A nanobody against a Brachymonas DUF302 domain-containing protein

The site on this DUF302 domain-containing protein from Brachymonas posed a problem of mixed chemistry. Its largely helical surface placed lysine, arginine and aspartate among methionine, valine, leucine and tyrosine, so a binder had to cover nonpolar groups without stranding charges away from water.

Target sequence: MPLPSYALTVELQRPLSAALADVRQALEAEGLQILHVVELQEGLMPQAPAQQLLALWAPPLADAMQAEPQLGALLPLGAYVVAVAPNHTHVALQDPMLLAAQTRNREVHKACKTLYVSLRRVVDRLMLGPPITF

Starting nanobody (VHH): QVQLQESGGGLVQPGGSLRLSCAASGSTLSSYWVGWYRQDPGKGRELVALISAEGNTRYAGSVKGRFTISRDNAKNTVYLEMSSLKPEDTAVYYCNALRLDDDLDLEDFWGQGTQVTVSS

Backbone model:
Amino acid sequence: MPLPSYALTVELQRPLSAALADVRQALEAEGLQILHVVELQEGLMPQAPAQQLLALWAPPLADAMQAEPQLGALLPLGAYVVAVAPNHTHVALQDPMLLAAQTRNREVHKACKTLYVSLRRVVDRLMLGPPITF
Amino acid sequence: QVQLQESGGGLVQPGGSLRLSCAASGSTLSSYWVGWYRQDPGKGRELVALISAEGNTRYAGSVKGRFTISRDNAKNTVYLEMSSLKPEDTAVYYCNALRLDDDLDLEDFWGQGTQVTVSS
Repeated sequence: MPLPSYALTVELQRPLSAALADVRQALEAEGLQILHVVELQEGLMPQAPAQQLLALWAPPLADAMQAEPQLGALLPLGAYVVAVAPNHTHVALQDPMLLAAQTRNREVHKACKTLYVSLRRVVDRLMLGPPITF
Repeated sequence: QVQLQESGGGLVQPGGSLRLSCAASGSTLSSYWVGWYRQDPGKGRELVALISAEGNTRYAGSVKGRFTISRDNAKNTVYLEMSSLKPEDTAVYYCNALRLDDDLDLEDFWGQGTQVTVSS
């Protein structure tokens, strides 16, 4: 039986800076915004690897928060991008279906399902290359 | 519920060709995003080809120019035509069908897999 997952993940065979550019491009292509980049200074996480924490936003989240304001305690959606080796970057995007599992609110479920499809497409873009044009 | 059945795997020599099929029952695939993934034992699944509901295709760099994904709505089947096969293409191949319908049903289905082995 597979364990529940709280993240959609992908391993990229490229340095952190190139992986971040690809992540930003894929997010924008699927209608997500990076609201904020959290820099973890050395004093906040000693011996931290090269990394970025990203705060993500998409329009369906506004509807969800209006329908269930306390959902804001679990938002914005997070992403974590970290170098595991010089040419190997790990990408983790928060799985919005875990938010859906916390409530019976139908508007929250709708928003989370829409976001899941968008984030799945982001992961697919990162795993694949650009579309083939003939 | 949609059930997906992969077929067409087998043993083939390097440079050979195979055609995998992902046949659906229970609902049509015409409105689904369908992907072919492959997996070595103990490793994660790698997406190798994707066809959107609109018919747009995308491929992993490792298979570009050698694999072709296509959809036949009349047969409710998605194909992966593989040519110029290499030993590194050896894996279990899975199809995945993904759709969000207007009634808020998230549909994310996987087949059971078909083995492809490329060996002398």

All structures and binding outcomes described here were predicted by computation, and none was measured. Residues were numbered sequentially along each chain, not by an antibody scheme. Each step introduced mutations into the parent, meaning the best nanobody up to that point, and was judged against it.

Step 1. Alanine was put in place of Leu50, a CDR2 residue that rested against target Asp124. The mutation was predicted to be advantageous, and the variant became the parent. Ala50 only grazed target Leu128. Taking a nonpolar group away from a carboxylate may have helped in this setting, although the contacts did not establish a general preference for a small residue.

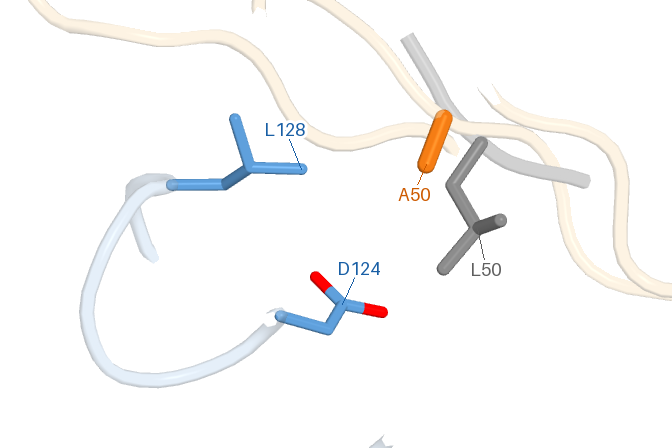
Alanine in place of Leu50 beside target Asp124 and Leu128, with the old side chain gray, the new one orange and target residues blue. Only one of the repeated predictions is pictured each time, with dashes for its possible hydrogen bonds; a bond that most other predictions lack is treated as absent in the text.

Step 2. Methionine in place of Thr57 in CDR2 was combined with glutamate in place of Leu106 in CDR3. Thr57 had shared a backbone-to-backbone hydrogen bond with target Ile132, and Leu106 had lain against target Met97, Lys113 and Tyr116. By the model, the variant was less likely to bind, and it was dropped. Its pose was uncertain. A charge on a largely nonpolar patch was a plausible cost, but the two effects were not separated.

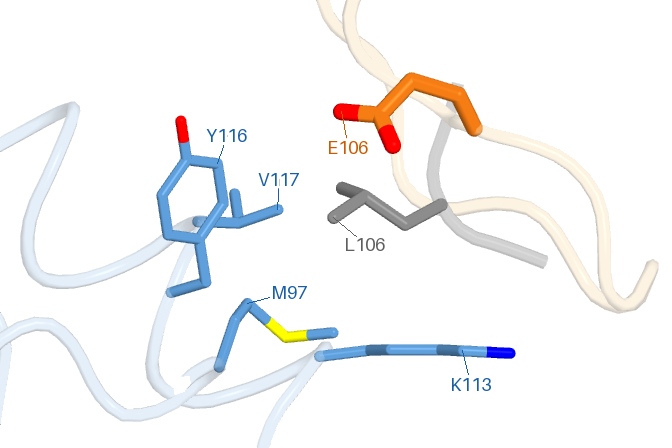
Glutamate in place of Leu106, laid onto the earlier design's pose, with target Met97, Lys113, Tyr116 and Val117.

Step 3. Tryptophan was tried in place of Asp108, a CDR3 residue that formed a hydrogen bond with target Tyr116 and a salt bridge with target Arg120. This was predicted to be severely damaging, so the parent stood. No reliable pose emerged, but the bulky, neutral indole presumably could not replace a carboxylate that served both partners.

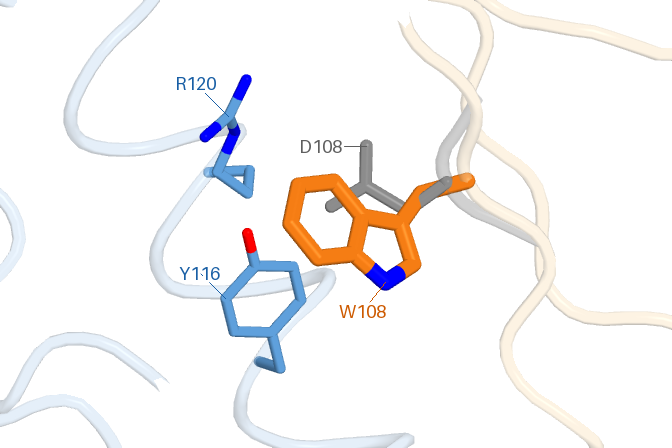
Tryptophan in place of Asp108, with target Tyr116 and Arg120.

Step 4. The variant carried tyrosine in place of Trp33 in CDR1 and leucine in place of Ala50. In the parent, Trp33 was hydrogen-bonded to target Asp124 and Ala50 brushed target Leu128. The pair was predicted to be damaging and was not kept. The model could not place the variant with confidence. A disturbed approach to target Asp124 was possible, though neither mutation could be singled out.

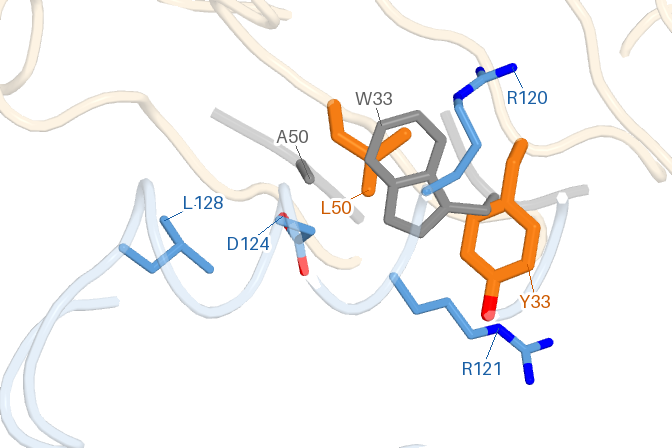
Tyrosine in place of Trp33 and leucine in place of Ala50, with target Arg120, Arg121, Asp124 and Leu128.

Step 5. Phenylalanine was introduced in place of both Leu100 and Leu106 in CDR3. Leu100 had covered target Lys113 and Val117, and Leu106 target Met97, Lys113 and Tyr116. Binding became less likely in the model, and the parent was retained. The geometry was unresolved, but one or both rigid rings may have fitted the helical surface less well than leucine.

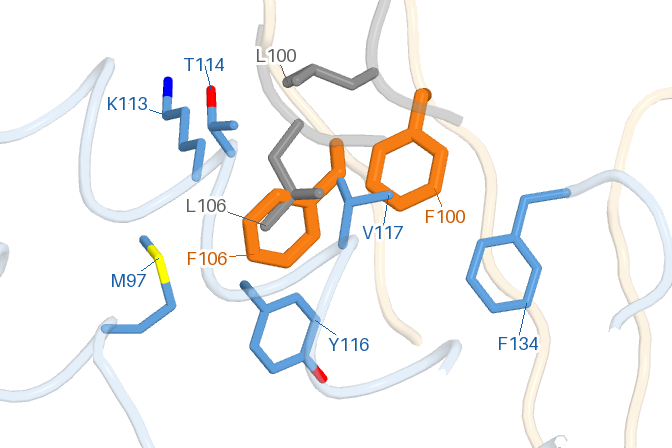
Phenylalanine in place of Leu100 and Leu106, with target Met97, Lys113, Thr114, Tyr116, Val117 and Phe134.

Step 6. Glutamate in place of Gly55 in CDR2 accompanied leucine in place of Asn96 in CDR3. Gly55 had no consistent target contact, whereas Asn96 was hydrogen-bonded to target Arg120. The model made this variant far less likely to bind, and it was set aside. No dependable pose was obtained. Leucine could not accept the hydrogen bond, a likely cost, but losing the flexible glycine may also have strained CDR2.

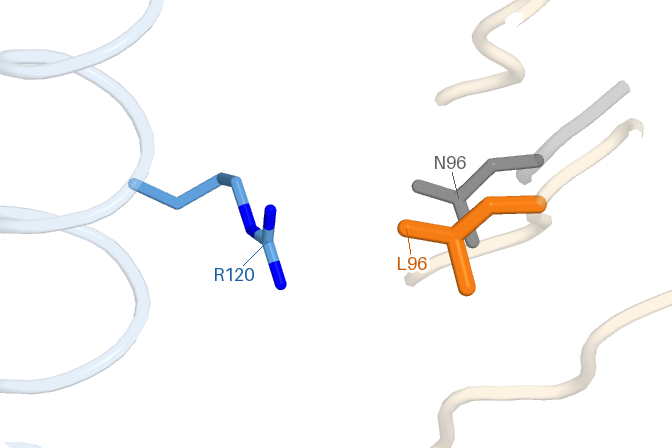
Leucine in place of Asn96, with target Arg120.

Step 7. Lysine was put in place of Trp33, the hydrogen-bond partner of target Asp124, and arginine in place of Leu106, which contacted target Met97, Lys113 and Tyr116. Together they were predicted to be highly damaging, and neither was carried forward. The arrangement of the complex was uncertain. Arginine may have been repelled by target Lys113, while the effect of the new lysine remained unknown.

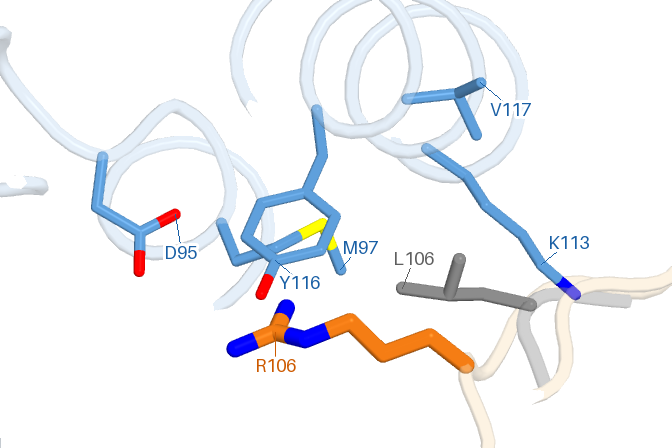
Arginine in place of Leu106, with target Asp95, Met97, Lys113, Tyr116 and Val117.

Step 8. Arginine was tested in place of Trp33, the CDR1 residue hydrogen-bonded to target Asp124. The variant was more likely to bind, by the model, and became the parent. Arg33 formed a salt bridge with target Asp124, while binder Arg58 lost its packing and salt bridge there. The new pairing apparently outweighed both that loss and the closeness of Arg33 to the positive charge of target Arg120.

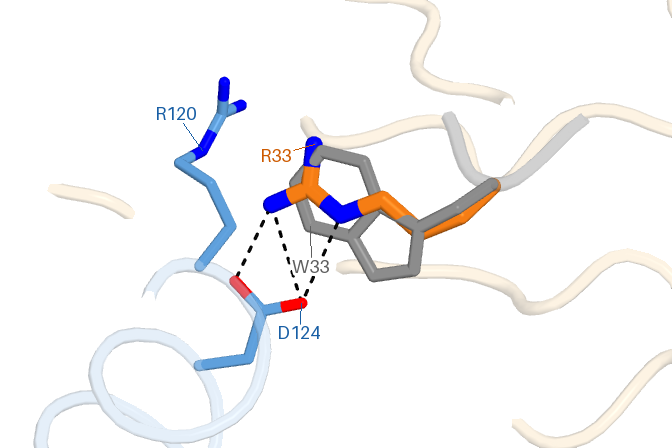
Arginine in place of Trp33, with target Arg120 and Asp124.

Step 9. Valine was introduced in place of Leu106, which spanned target Met97, Lys113 and Tyr116. The mutation was predicted to be strongly damaging and was discarded. Val106 reached only target Lys113, and the nanobody shifted. Binder Arg33 and Leu98 gained contact with target Phe134, as did binder Ser52 with target Ile132, but binder Leu47 left target Met127 and binder Thr57 lost its backbone hydrogen bond. Valine, though nonpolar, was probably too short to fill the patch.

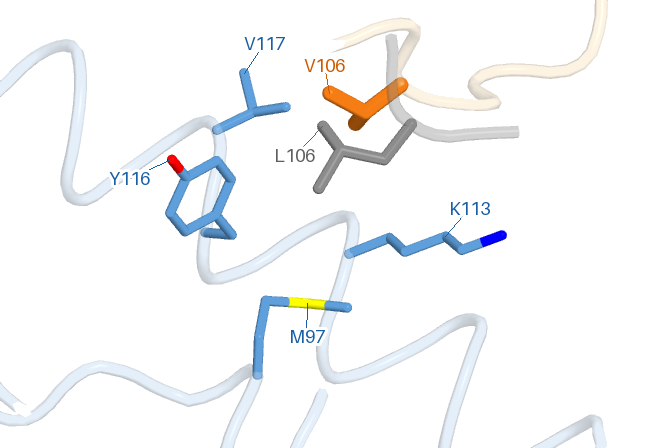
Valine in place of Leu106, with target Met97, Lys113, Tyr116 and Val117.

Step 10. Glutamine in place of Arg33 was paired with leucine in place of Ala50. Arg33 had held the salt bridge to target Asp124, and Ala50 had lightly touched target Leu128. Modelled binding was much less likely, and the parent stayed. Both new residues made only marginal contact with target Asp124. The pose moved, separating binder Thr57 and Tyr59 from target Ile132 and breaking a backbone hydrogen bond between Tyr59 and target Gly129. Loss of the charge pair was a plausible cause, but was not isolated.

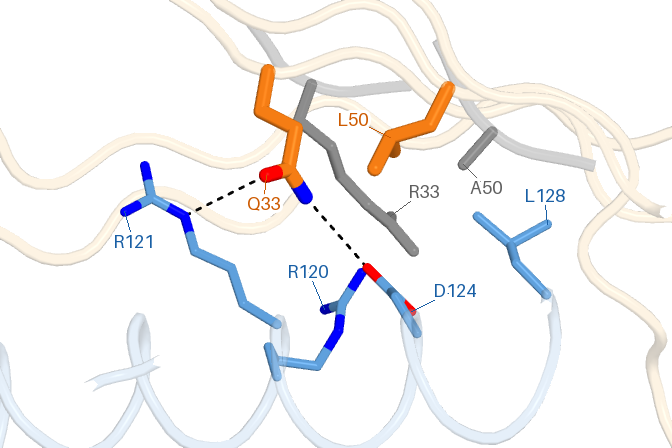
Glutamine in place of Arg33 and leucine in place of Ala50, with target Arg120, Arg121, Asp124 and Leu128.

Step 11. Serine went in place of Asn56, a CDR2 residue that skimmed target Ile132 and Thr133, and threonine in place of Leu106, which sat on target Met97, Lys113 and Tyr116. The combination was predicted to be damaging and was not retained. Thr106 contacted target Lys113, Tyr116 and Val117 and hydrogen-bonded to the Lys113 backbone, but missed Met97. Target Lys113 also gained a salt bridge with binder Asp105 and lost its hydrogen bond to the backbone of binder Leu104. The added polar contacts perhaps failed to repay the lost nonpolar one, although Ser56, now just reaching target Pro131, may have contributed.

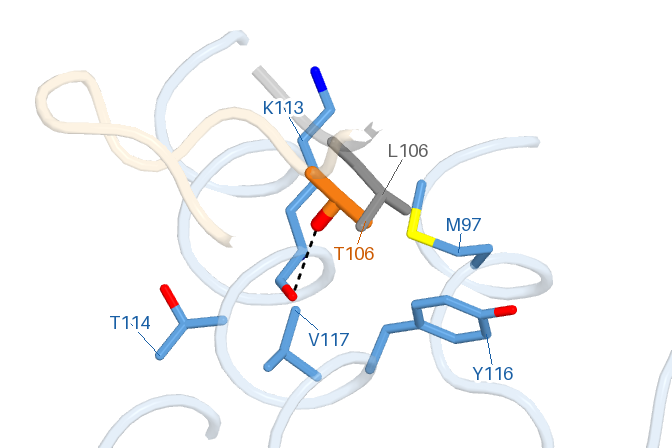
Threonine in place of Leu106, with target Met97, Lys113, Thr114, Tyr116 and Val117.

Step 12. Proline was tried in place of Leu106, again at the contact with target Met97, Lys113 and Tyr116. By the model, this variant was far less likely to bind, and it was dropped. No trustworthy pose was found. Proline may have both shortened the side chain's reach and distorted the CDR3 backbone.

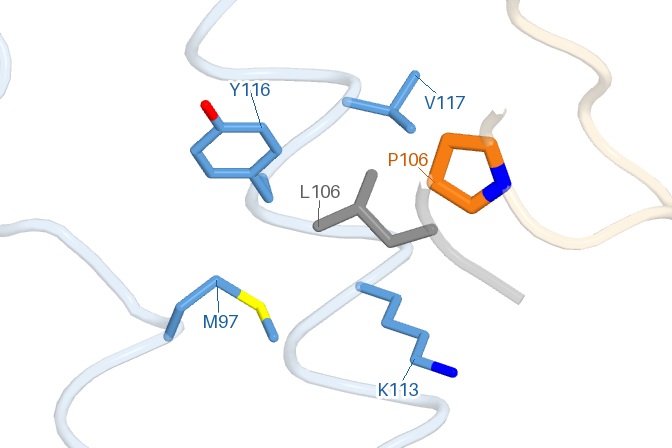
Proline in place of Leu106, with target Met97, Lys113, Tyr116 and Val117.

Step 13. Glutamate in place of Leu106, the partner of target Met97, Lys113 and Tyr116, was now the sole mutation. It was predicted to be severely damaging, leaving the parent unchanged. Glu106 lay against target Lys113 alone, without a salt bridge. Binder Leu100 and Leu104 lost their packing against target Lys113 and Lys110, respectively, while binder Arg45 met target Pro2. Despite the nearby lysine, this position appeared to favor nonpolar packing over an opposite charge.

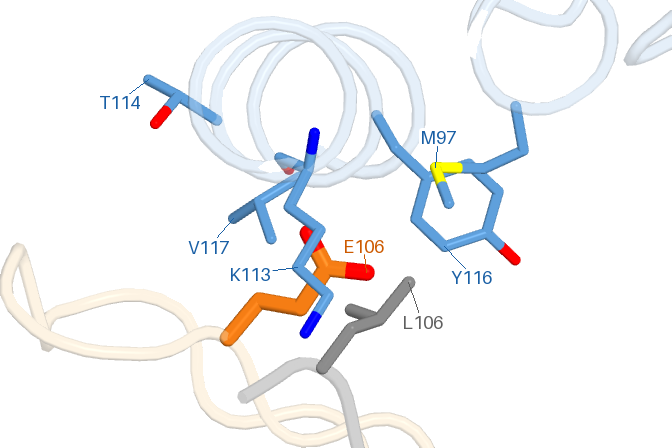
Glutamate in place of Leu106, with target Met97, Lys113, Thr114, Tyr116 and Val117.

Step 14. Serine in place of Arg58 in CDR2 was combined with phenylalanine in place of Leu104 in CDR3. Arg58 had touched target Leu128 and Pro131, hydrogen-bonded to the backbone of target Gly129 and lain near target Arg125. Leu104 had contacted target Lys110 and, through a backbone hydrogen bond, target Lys113. The pair was predicted to be advantageous and was carried forward. Ser58 kept only the contact with target Leu128, while Phe104 preserved the leucine's interactions. Relief of repulsion from target Arg125, or a broader surface against target Lys110, could have explained the gain.

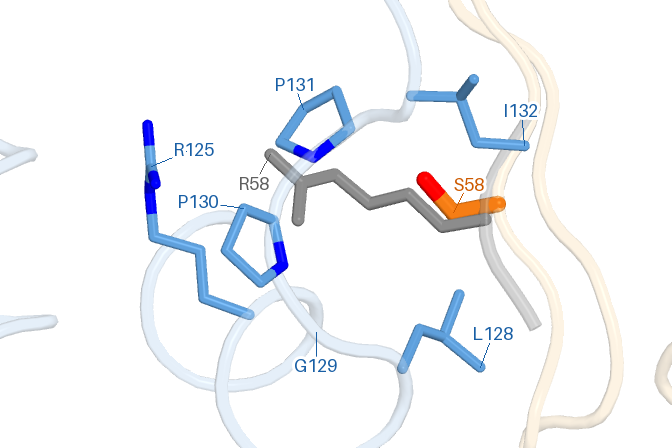
Serine in place of Arg58, with target Arg125, Leu128, Gly129, Pro130, Pro131 and Ile132.

Step 15. Leucine was put in place of Ala50 in CDR2 and asparagine in place of Asp105 in CDR3. The old residues had made only glancing contact with target Leu128 and Lys113, respectively. The model found the variant more likely to bind, and it became the parent. Leu50 settled against target Asp124 and Leu128, and Asn105 had no persistent contact. Binder Tyr37 lost its hydrogen bond to target Arg120, and binder Ser58 left target Leu128. Leucine may have suited surroundings that had changed since step 1, but the gain could also have come from Asn105.

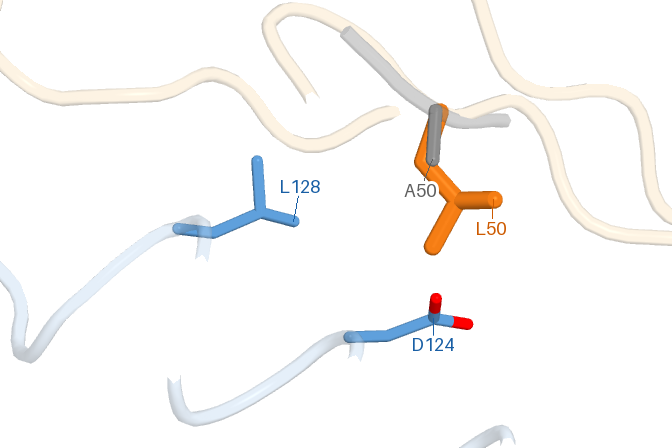
Leucine in place of Ala50, with target Asp124 and Leu128.

Step 16. Glycine was tested in place of Asp108, which still held its hydrogen bond to target Tyr116 and salt bridge to target Arg120. Binding was predicted to be far less likely, and the parent was kept. Gly108 made no lasting target contact. Together with step 3, this pointed to loss of the carboxylate as the shared cost of a very large and a very small replacement.

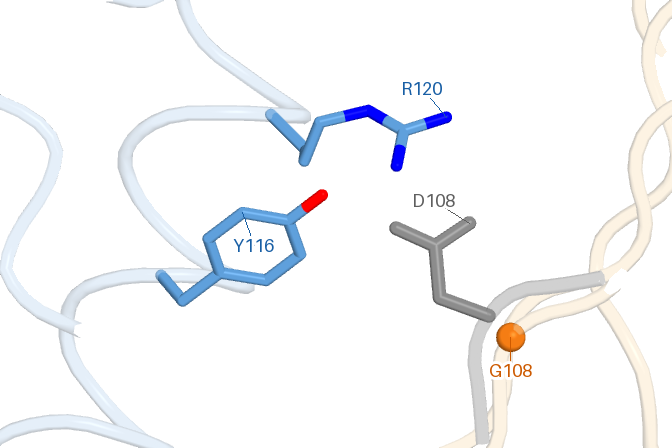
Glycine in place of Asp108, with target Tyr116 and Arg120.

Step 17. Serine was introduced in place of Asp102, a CDR3 residue without a stable target contact. The mutation was predicted to be tolerated, with essentially no change, and the parent remained. Ser102 did not engage the target either, which probably explained the indifference.

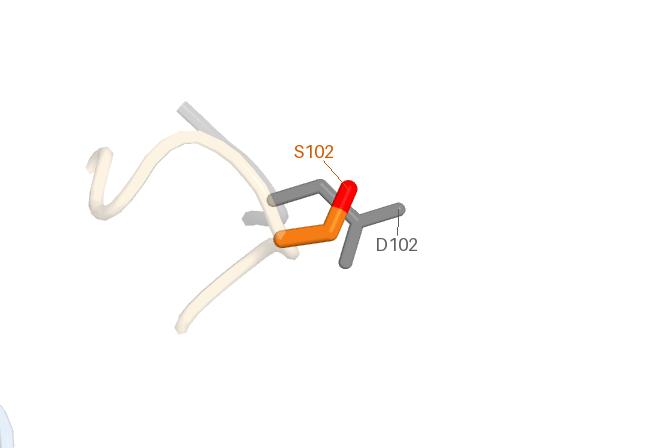
Serine in place of Asp102, with no target residue near enough to be drawn.

The best design overall came from step 15. It carried arginine in place of Trp33, serine in place of Arg58, phenylalanine in place of Leu104 and asparagine in place of Asp105, with Leu50 restored. By the model, it was far more likely to bind than the starting nanobody, and its interface was predicted with confidence.

Final sequence: QVQLQESGGGLVQPGGSLRLSCAASGSTLSSYRVGWYRQDPGKGRELVALISAEGNTSYAGSVKGRFTISRDNAKNTVYLEMSSLKPEDTAVYYCNALRLDDDFNLEDFWGQGTQVTVSS

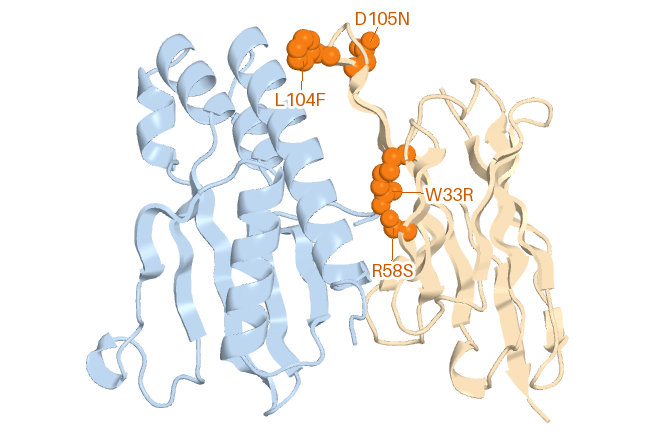
The final complex, with the target pale blue, the binder pale orange and side chains that differ from the start as orange spheres.

The predictions favored a binder that paired with the target's charges and covered the nonpolar surface beside them. The clearest preferences were for aspartate at binder position 108, facing target Tyr116 and Arg120; arginine at 33, facing target Asp124; and leucine at 106, across target Met97, Lys113 and Tyr116. Binder Asn96 and Leu98 also engaged target Arg120, binder Leu100 and Phe104 covered target Lys110, Lys113 and Val117, and binder Leu47 and Leu50 covered the region of target Asp124 and Leu128. These supporting roles were less certain, and the best size at position 50 may have depended on its neighbors. Ser58, Phe104 and Asn105 were favored only as members of paired mutations. The predictions argued against removing the carboxylate at 108 and against shorter, backbone-constraining or acidic residues at 106. On the weaker evidence of paired mutations, they also disfavored aromatic residues at 100 and 106 together, a basic residue at 106 and a nonpolar one at 96.